Substitutions in an antibody against a DUF1871 protein

An arginine on one helix marks this site on the target, a DUF1871 domain-containing protein from Bacillota. Hydrophobic side chains and several acidic residues lie around it. The binder is an antibody Fv. Every structure and binding effect described here is a computed prediction, not a measurement.

Target: MNKIHVSQIINEWDPIALLSHAPTDEYEIEIKLIIDSLEKSRTTDELANNIYEIFSKRFGTDVFTKQYQECIEVAKKILRI

Starting design: VH: EVQLVESGGGLVQPGGSLRLSCAASEFTLSNYFMSWVRQAPGKGLEWVSVILPAGQTKYADSVKGRFTISRDSSKNTLYLQMNSLRAEDTAVYYCARDQLNRGFLYWGQGTLVTVSS VL: DIQMTQPPSPLFASVGDRVTITCRASQSIYEFLAWYQQKPGKAPKLLIYKASNLQSGVPSRFSGSGSETEFTLTISSLQPDDFATYYCQQDLELPATFGQGTKVEIK

Predicted structure:
């Protein structure tokens, strides 16, 4: 159940601190893009890079300040490693 | 009903400063992405700045370093501090509430800023 | 930044016409596009979000379609109230960027 699994992980991570103030679908775009990228991502590093790129491009690095290492940990959770 | 009311526009000389206000009613302003969008006379819409619920801010390159978006939760009011104003900053300034992934649903009426000698 | 391009204004039409307004993104924005209507002296009004979802309270003669880089706003039968300027806006990346607008004028 990849959509539910990815949503739970991204919402728990809440890297822009949106969900303390707003509905749980605030990361709908990011979750969709991550799920779409799962068809092409085979490794933890590939997925972590995609997560980093999705958030940094959507919000810019002045808003999305999480480090690449944090994206690796999120990728491991999504891949169940 | 949700309302956004801008104020603080006026005539200012190049290099001057001006502070715009946007009073929000019927919702808690700090729970939403809040943006300033401007429109030069006879021109299109240009996004200026946004503040996120957790307080992060972002600016268009054309205003970065000169404009500061902020809010006061106790007054439920959004601000735009505009410094080092230029003629090309002349525009109607709107505040808008972004319903993330659903566009800008609520807009104020706008306030005119004119930068001229 | 993602650039949004609309055809040159004005677009001339008569009441009852089927009107289409196009919008092109400089890179894929998937379906994350909004359409706005603006009349002189008024703030923009949201019509369509996520390319094809009609905002509540907007007449059903308005519809949106497209994805990736090519998008269309359609007015199935133009009404007098529909003479206005229409803007597209990408909703994928912060900051949002708008097209330059397409003005629909009476023929």
């Amino acid at each position: 159940m990849n959509k539910i699994h990815v949503s739970q992980i991204i919402n728990e991570w809440d890297p822009i601190a949106l969900l303390s103030h707003a509905p749980t679908d605030e990361y709908e775009i990011e979750i969709k893009l991550i799920i779409d990228s799962l068809e092409k991502s085979r490794t933890t590093d590939e997925l972590a890079n995609n997560i980093y790129e999705i958030f940094s491009k959507r919000f810019g690095t002045d808003v999305f300040t999480k480090q690449y290492q944090e994206c690796i940990e999120v990728a491991k959770k999504i891949l169940r490693i | 009903e949700v309302q956004l009311v801008e104020s603080g526009g006026g005539l200012v000389q190049p290099g001057g400063s001006l502070r715009l206000s946007c009073a929000a009613s019927e919702f808690t302003l700090s729970n939403y992405f809040m943006s300033w969008v401007r429109q030069a006379p006879g021109k299109g819409l240009e996004w200026v700045s946004v503040i996120l619920p957790a307080g992060q801010t972002k600016y268009a390159d054309s205003v970065k370093g000169r404009f500061t978006i902020s809010r006061d939760s106790s007054k439920n009011t959004l601000y735009l501090q505009m410094n080092s104003l230029r003629a090309e900053d002349t525009a109607v300034y709107y505040c808008a509430r972004d319903q993330l992934n659903r566009g800008f649903l609520y807009w104020g009426q706008g306030t005119l800023v004119t930068v001229s000698s | 930044d993602i650039q949004m391009t609309q055809p040159p204004s004005p677009l001339f039409a008569s009441v009852g016409d089927r009107v289409t307004i196009t919008c092109r993104a400089s890179q894929s924005i998937y379906e994350f596009l909004a359409w706005y209507q603006q009349k002189p002296g008024k703030a923009p009004k949201l019509l369509i979000y996520k390319a094809s979802n009609l905002q509540s309270g907007v007449p059903s003669r308005f519809s949106g379609s497209g994805s990736e880089t090519e998008f269309t706003l359609t007015i199935s039968s133009l009404q007098p109230d529909d003479f206005a300027t229409y803007y597209c806006q990408q909703d994928l990346e912060l900051p949002a960027t708008f097209g330059q607008g397409t003005k629909v004028e009476i023929k």

Numbering runs sequentially along each chain. Binder residues carry VH or VL, and all others belong to the target. At the start, Arg58 forms hydrogen bonds with VH Asn101 in CDR-H3 and with the backbone of CDR-L3. Each variant is built on, and compared with, the best design so far, called the template.

1. If VH Ser30→Ile were adopted, would it help binding? Not especially; predicted binding barely changes. In CDR-H1, serine has no steady target contact and isoleucine only grazes His21, so the added hydrophobic surface probably finds little to cover. The template stays.

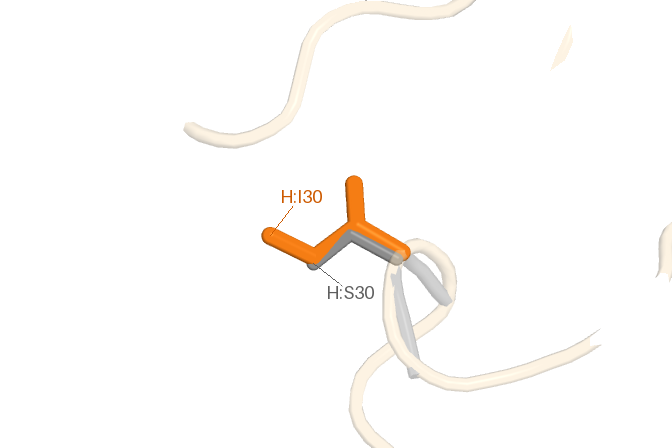
VH Ser30→Ile, with the old side chain gray and the new one orange; target residues, blue in these close-ups, are too distant to be drawn here. These views use one predicted model apiece and draw its polar contacts as dashes; a bond that most other predictions lack is treated as absent in the text.

2. Is VH Leu52→Val + VL Asp91→Leu likely to gain or lose affinity? It is predicted to gain, and becomes the template. In CDR-H2, valine packs against Val63, where leucine only brushed Ile16, Leu18 and Val63. In CDR-L3, the new leucine lies loosely by Ile29 and Arg58, without aspartate's backbone hydrogen bond to Arg58. VH Asn31 gains a hydrogen bond to His21, while VH Lys58 loses one to the Phe59 backbone. Neither substitution can be credited alone.

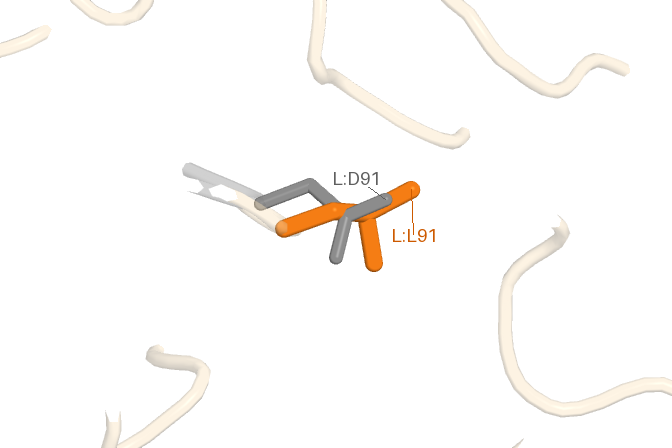
VL Asp91→Leu, with no target residue near enough to be drawn.

3. Would VH Val52→Leu + VL Leu33→Val be preferred over the template? No, the template is predicted to bind better. Restoring leucine loosens the packing on Val63, and VH Gln56 loses its hydrogen bond to that residue's backbone. VL position 33, in CDR-L1, has no steady target contact either way. This suggests that valine fits VH position 52 better, though an indirect VL effect remains possible.

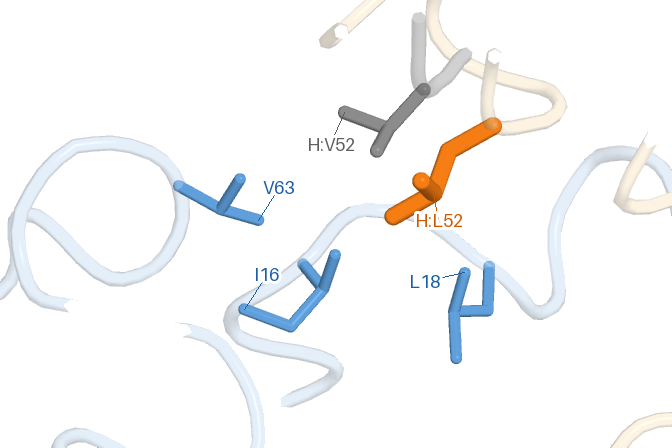
VH Val52→Leu beside target Ile16, Leu18 and Val63.

4. Would VH Gln56→Gly + VL Leu92→Phe be worth keeping? No, predicted binding declines. The CDR-H2 glutamine rests on Asp62, Val63 and Thr65 and hydrogen-bonds to the Val63 backbone; glycine, lacking a side chain, gives up nearly all of this. In CDR-L3, phenylalanine reaches Ile29 and Leu33, but the backbone bond to Arg58 disappears. Either loss could be responsible.

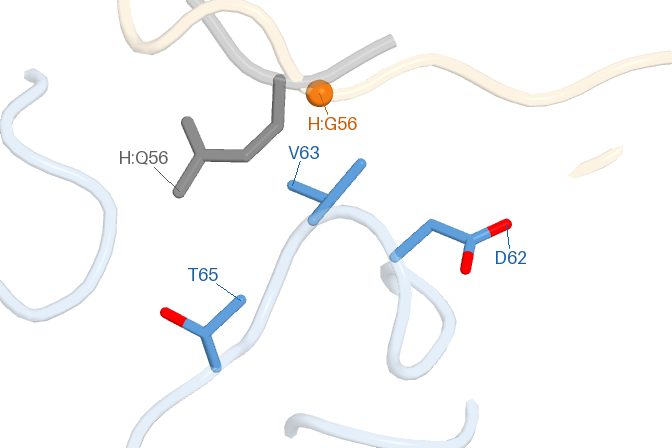
VH Gln56→Gly beside target Asp62, Val63 and Thr65.

5. Is VH Pro53→Phe likely to raise or lower affinity? The prediction is lower affinity. Proline scarcely meets Ala17, whereas phenylalanine lies against Ala17, Leu18 and His21. However, VH Asn101 loses a hydrogen bond to the Asp25 backbone, and VL Glu93 no longer packs on Lys57. The ring may shift the whole antibody, or CDR-H2 may need proline's rigidity.

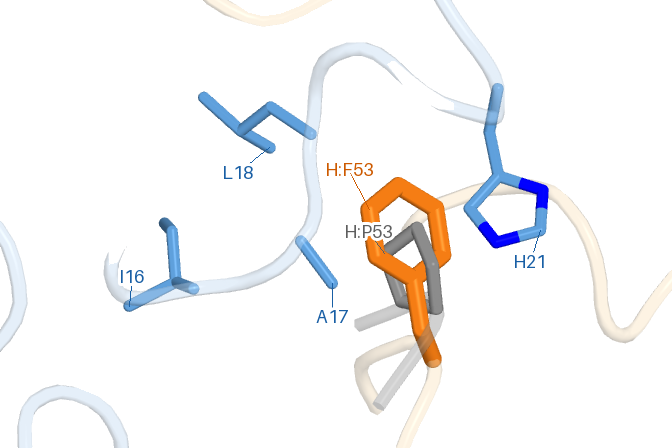
VH Pro53→Phe beside target Ile16, Ala17, Leu18 and His21.

6. Would VL Leu92→Tyr engage the target better than the template? No; neither is predicted to bind better, so leucine stays. Tyrosine keeps the backbone bond to Arg58 and adds packing on Ile29 and Leu33, to no evident benefit. Since a ring is tolerated here, the glycine becomes the likelier culprit in variant 4, although phenylalanine is untested alone.

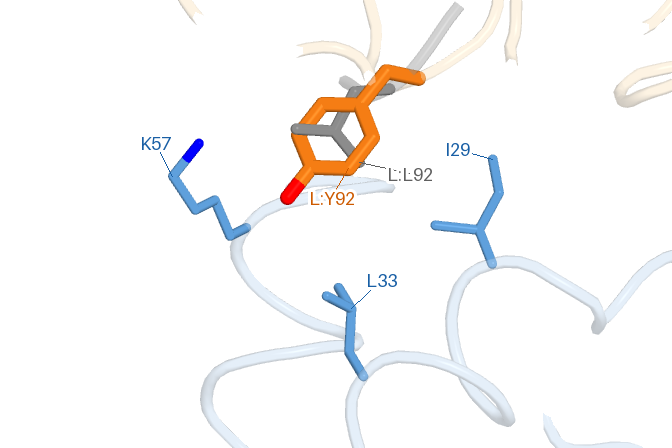
VL Leu92→Tyr beside target Ile29, Leu33 and Lys57.

7. Would adopting VL Leu91→Val pay off? Not really; computed binding is about the same, and leucine remains. Valine hydrogen-bonds to Arg58 through its backbone, where leucine only skims Ile29 and Arg58. Such a bond needs no particular side chain, and either aliphatic residue seems to fit.

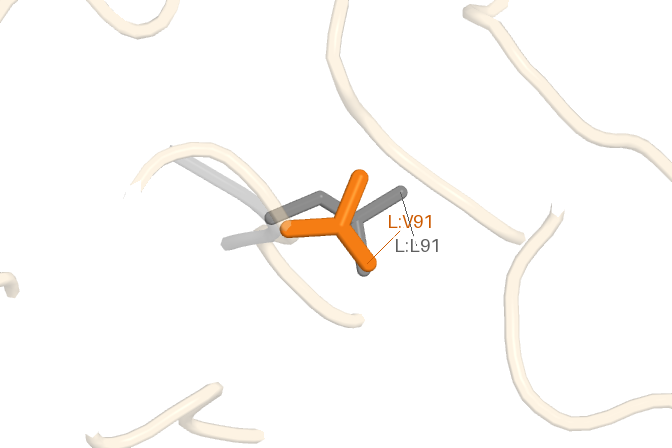
VL Leu91→Val, with no target residue within drawing range.

8. Should VH Phe33→Leu gain or lose affinity? It is expected to gain, and is carried forward as the template. The CDR-H1 phenylalanine packs against Ile16, Leu18 and Phe59, while leucine only brushes Leu18. Other residues take over: VH Val52 now meets Ile16, and VH Leu100 meets Phe59, although VH Gln56 loses its bond to the Val63 backbone. Removing the ring plausibly lets the other loops settle onto this hydrophobic patch.

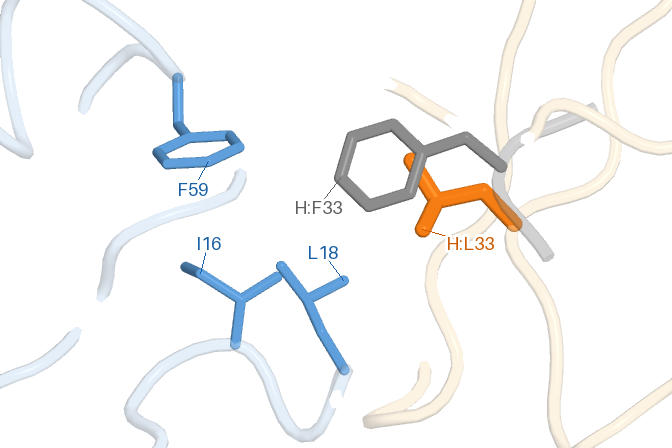
VH Phe33→Leu beside target Ile16, Leu18 and Phe59.

9. Would VL Phe32→Thr be preferred over the template? No; the two are predicted to bind about equally, so phenylalanine stays. This CDR-L1 ring covers Glu28 and Ile29, and threonine keeps only Ile29. A close approach of like charges, VL Glu31 and Glu28, also disappears. The ring seems dispensable, or its loss may be offset by reduced repulsion.

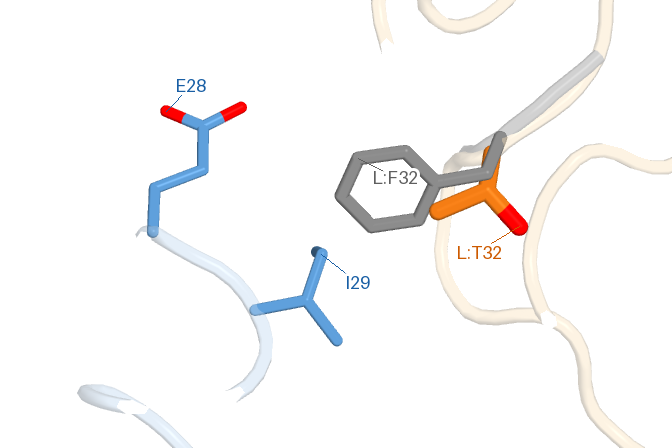
VL Phe32→Thr beside target Glu28 and Ile29.

10. If VH Gln56→Tyr were adopted, would it be worth keeping? No, modelled binding weakens. Both residues pack on Val63 and Thr65 and hydrogen-bond to Thr65, but tyrosine loses the contact with Asp62. A slim, flexible polar side chain may follow this target loop better than a rigid ring does.

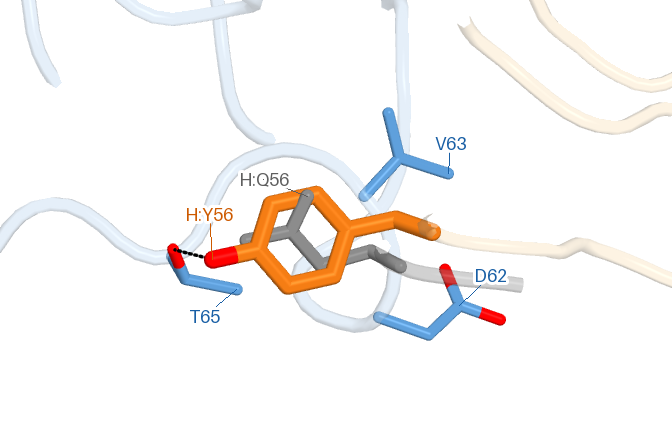
VH Gln56→Tyr beside target Asp62, Val63 and Thr65.

11. Is VH Val52→Phe + VH Arg102→His likely to gain or lose affinity? It is predicted to lose. Phenylalanine adds Phe59 to valine's contacts with Ile16 and Val63, but VH Leu100 comes off Phe59, and VH Gln56 and VH Lys58 stop packing on Asp62. In CDR-H3, arginine rests on Pro23 and forms a salt bridge with Asp25; the shorter, mostly neutral histidine only packs and hydrogen-bonds with Asp25. Crowding, the lost charge pair or both could explain the decline.

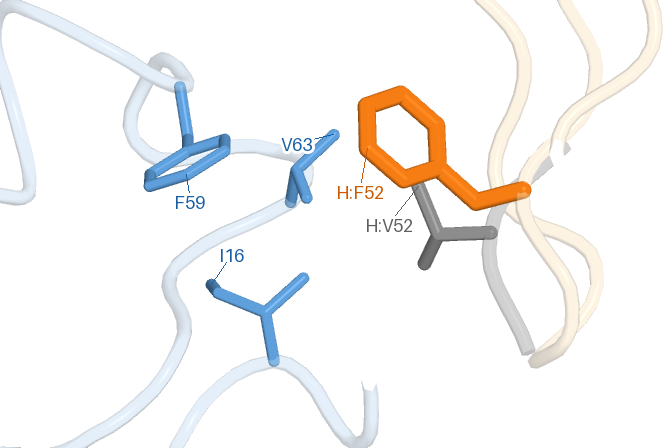
VH Val52→Phe beside target Ile16, Phe59 and Val63.

12. Would VL Leu91→Tyr be a better choice than the template? No, the prediction favors the template. Leucine by now makes the backbone bond to Arg58, which tyrosine keeps while adding packing on Ile29. But CDR-H3 rearranges: VH Asn101 trades its hydrogen bonds with Arg58 and the Glu26 backbone for one with Asp25, and the VH Leu100 backbone bonds to Arg58. VH Asn31 also loses its bond to His21. The ring is probably too bulky where leucine and valine fit.

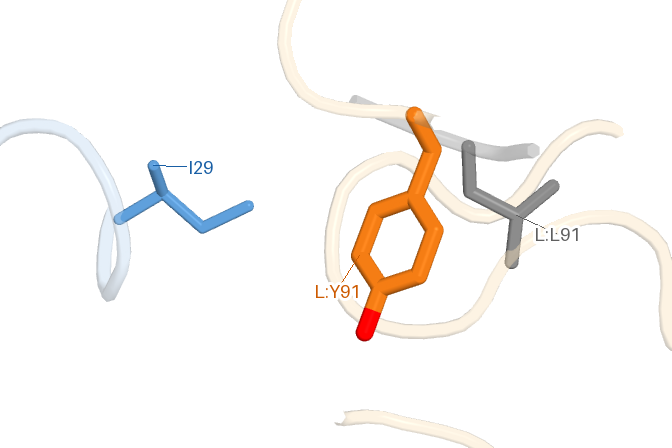
VL Leu91→Tyr beside target Ile29.

13. Would VH Tyr32→Met be worth adopting? Not especially; predicted binding holds steady, and tyrosine stays. Both side chains make only glancing contact with His21, so this CDR-H1 position seems to depend little on the ring.

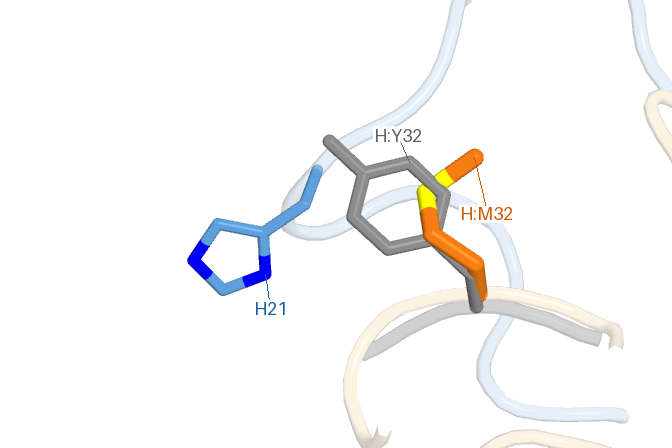
VH Tyr32→Met beside target His21.

14. Is VH Leu100→Tyr likely to strengthen or weaken binding? It is predicted to weaken it greatly. The CDR-H3 leucine sits against Arg58 and Phe59. Tyrosine keeps both, reaches Leu18 and Glu26, and hydrogen-bonds to Glu30 and Arg58. Meanwhile VH Asn101 loses its bond to Arg58. The new contacts apparently cannot repay the disturbance of fitting a large ring here.

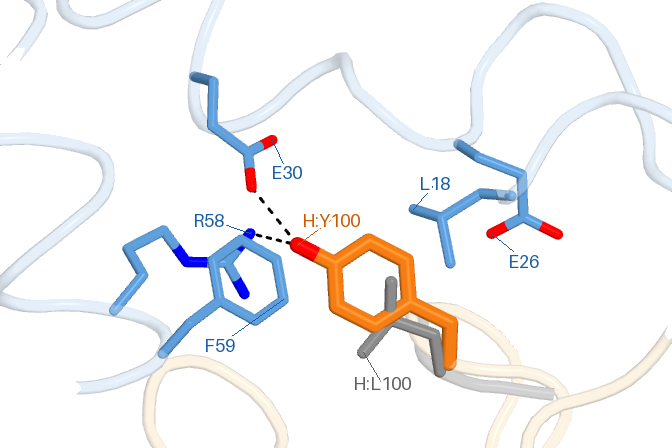
VH Leu100→Tyr among target Leu18, Glu26, Glu30, Arg58 and Phe59.

15. Would VH Thr57→Asn be preferred for engaging the target? No; predicted binding is much the same, and threonine remains. Both small polar residues sit in CDR-H2 at the fringe of Asp62 and Val63. VH Lys58 stops packing on Asp62, at no apparent cost.

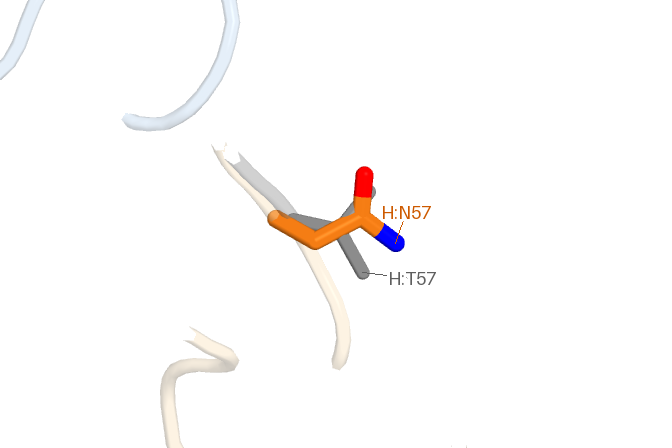
VH Thr57→Asn, with no target residue close enough to appear.

16. If VH Leu100→Asn were adopted, would binding benefit? No, it is predicted to decline. Asparagine exchanges leucine's packing on Arg58 and Phe59 for hydrogen bonds to Arg58 and the Glu26 backbone, the very partners VH Asn101 now loses. The bonds merely move, while hydrophobic contact is given up. Together with the tyrosine result, this suggests a need for a medium-sized nonpolar residue.

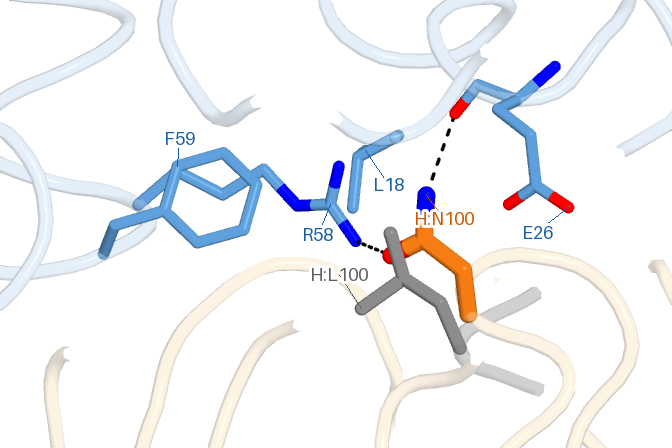
VH Leu100→Asn among target Leu18, Glu26, Arg58 and Phe59.

17. Is VL Glu93→Val + VL Leu94→Pro likely to gain or lose affinity? The prediction is a large loss. In CDR-L3, valine gives up glutamate's salt bridge to Lys57 and most of its packing on Lys57 and Arg58. Proline still meets Phe59, but leucine's backbone-to-backbone bond with Arg58 is gone, plausibly because proline has no amide hydrogen to donate. Each substitution's share of the loss is unknown.

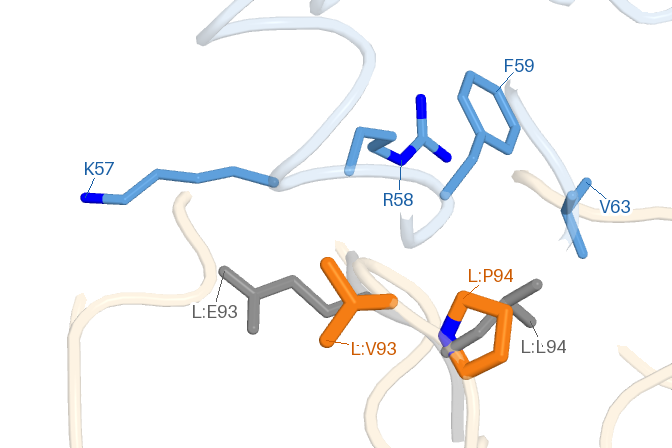
VL Glu93→Val + VL Leu94→Pro beside target Lys57, Arg58, Phe59 and Val63.

18. Would VL Phe32→Leu be preferred over the template? Yes, it is predicted to bind better and becomes the template. Leucine keeps the packing on Ile29 and drops that on Glu28. Threonine did the same without a gain, so the contacts alone do not explain the result. Leucine may simply offer Ile29 a better-fitting hydrophobic surface.

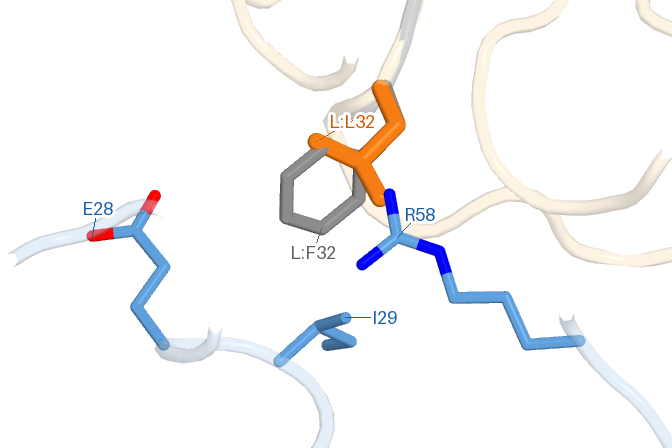
VL Phe32→Leu beside target Glu28, Ile29 and Arg58.

The best design overall carries VH Phe33→Leu + VH Leu52→Val + VL Phe32→Leu + VL Asp91→Leu. It is predicted to bind far better than the starting design, with moderate confidence in the modelled interface.

Final design: VH: EVQLVESGGGLVQPGGSLRLSCAASEFTLSNYLMSWVRQAPGKGLEWVSVIVPAGQTKYADSVKGRFTISRDSSKNTLYLQMNSLRAEDTAVYYCARDQLNRGFLYWGQGTLVTVSS VL: DIQMTQPPSPLFASVGDRVTITCRASQSIYELLAWYQQKPGKAPKLLIYKASNLQSGVPSRFSGSGSETEFTLTISSLQPDDFATYYCQQLLELPATFGQGTKVEIK

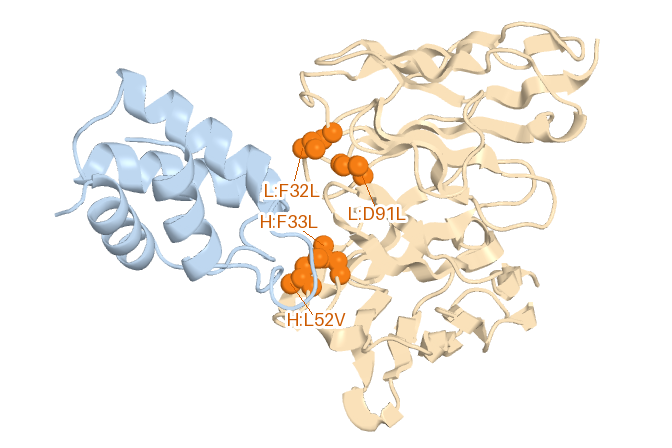
The final complex, with the target pale blue, the binder pale orange and the side chains that differ from the start as orange spheres.

What does this target want from a binder? The predictions favor keeping Arg58 held by VH Asn101 and the backbone of VL Leu91, VL Leu92 and VL Leu94. On the hydrophobic surfaces they favor modest aliphatic side chains: VH Leu100 on Phe59, VH Leu33 on Leu18, VH Val52 on Ile16 and Val63, and VL Leu32 on Ile29. Leucine or valine serves at VL position 91, and flexible, polar VH Gln56 suits the loop from Asp62 to Thr65.

Complementary charges complete the modelled interface, though none is tested alone: VH Arg102 with Asp25, VL Lys50 with Asp25 and Glu28, VH Lys58 with Asp62, and VL Glu93 with Lys57. VH positions 30, 32 and 57 and VL position 92 tolerate the substitutions tried.

The predictions disfavor aromatic rings at VH positions 33, 53, 56 and 100 and VL position 91, a polar residue at VH position 100, and removing the Lys57 salt bridge together with the VL Leu94 backbone bond. Here, a side chain that touches more of the target often fares worse than one that leaves the surrounding contacts in place.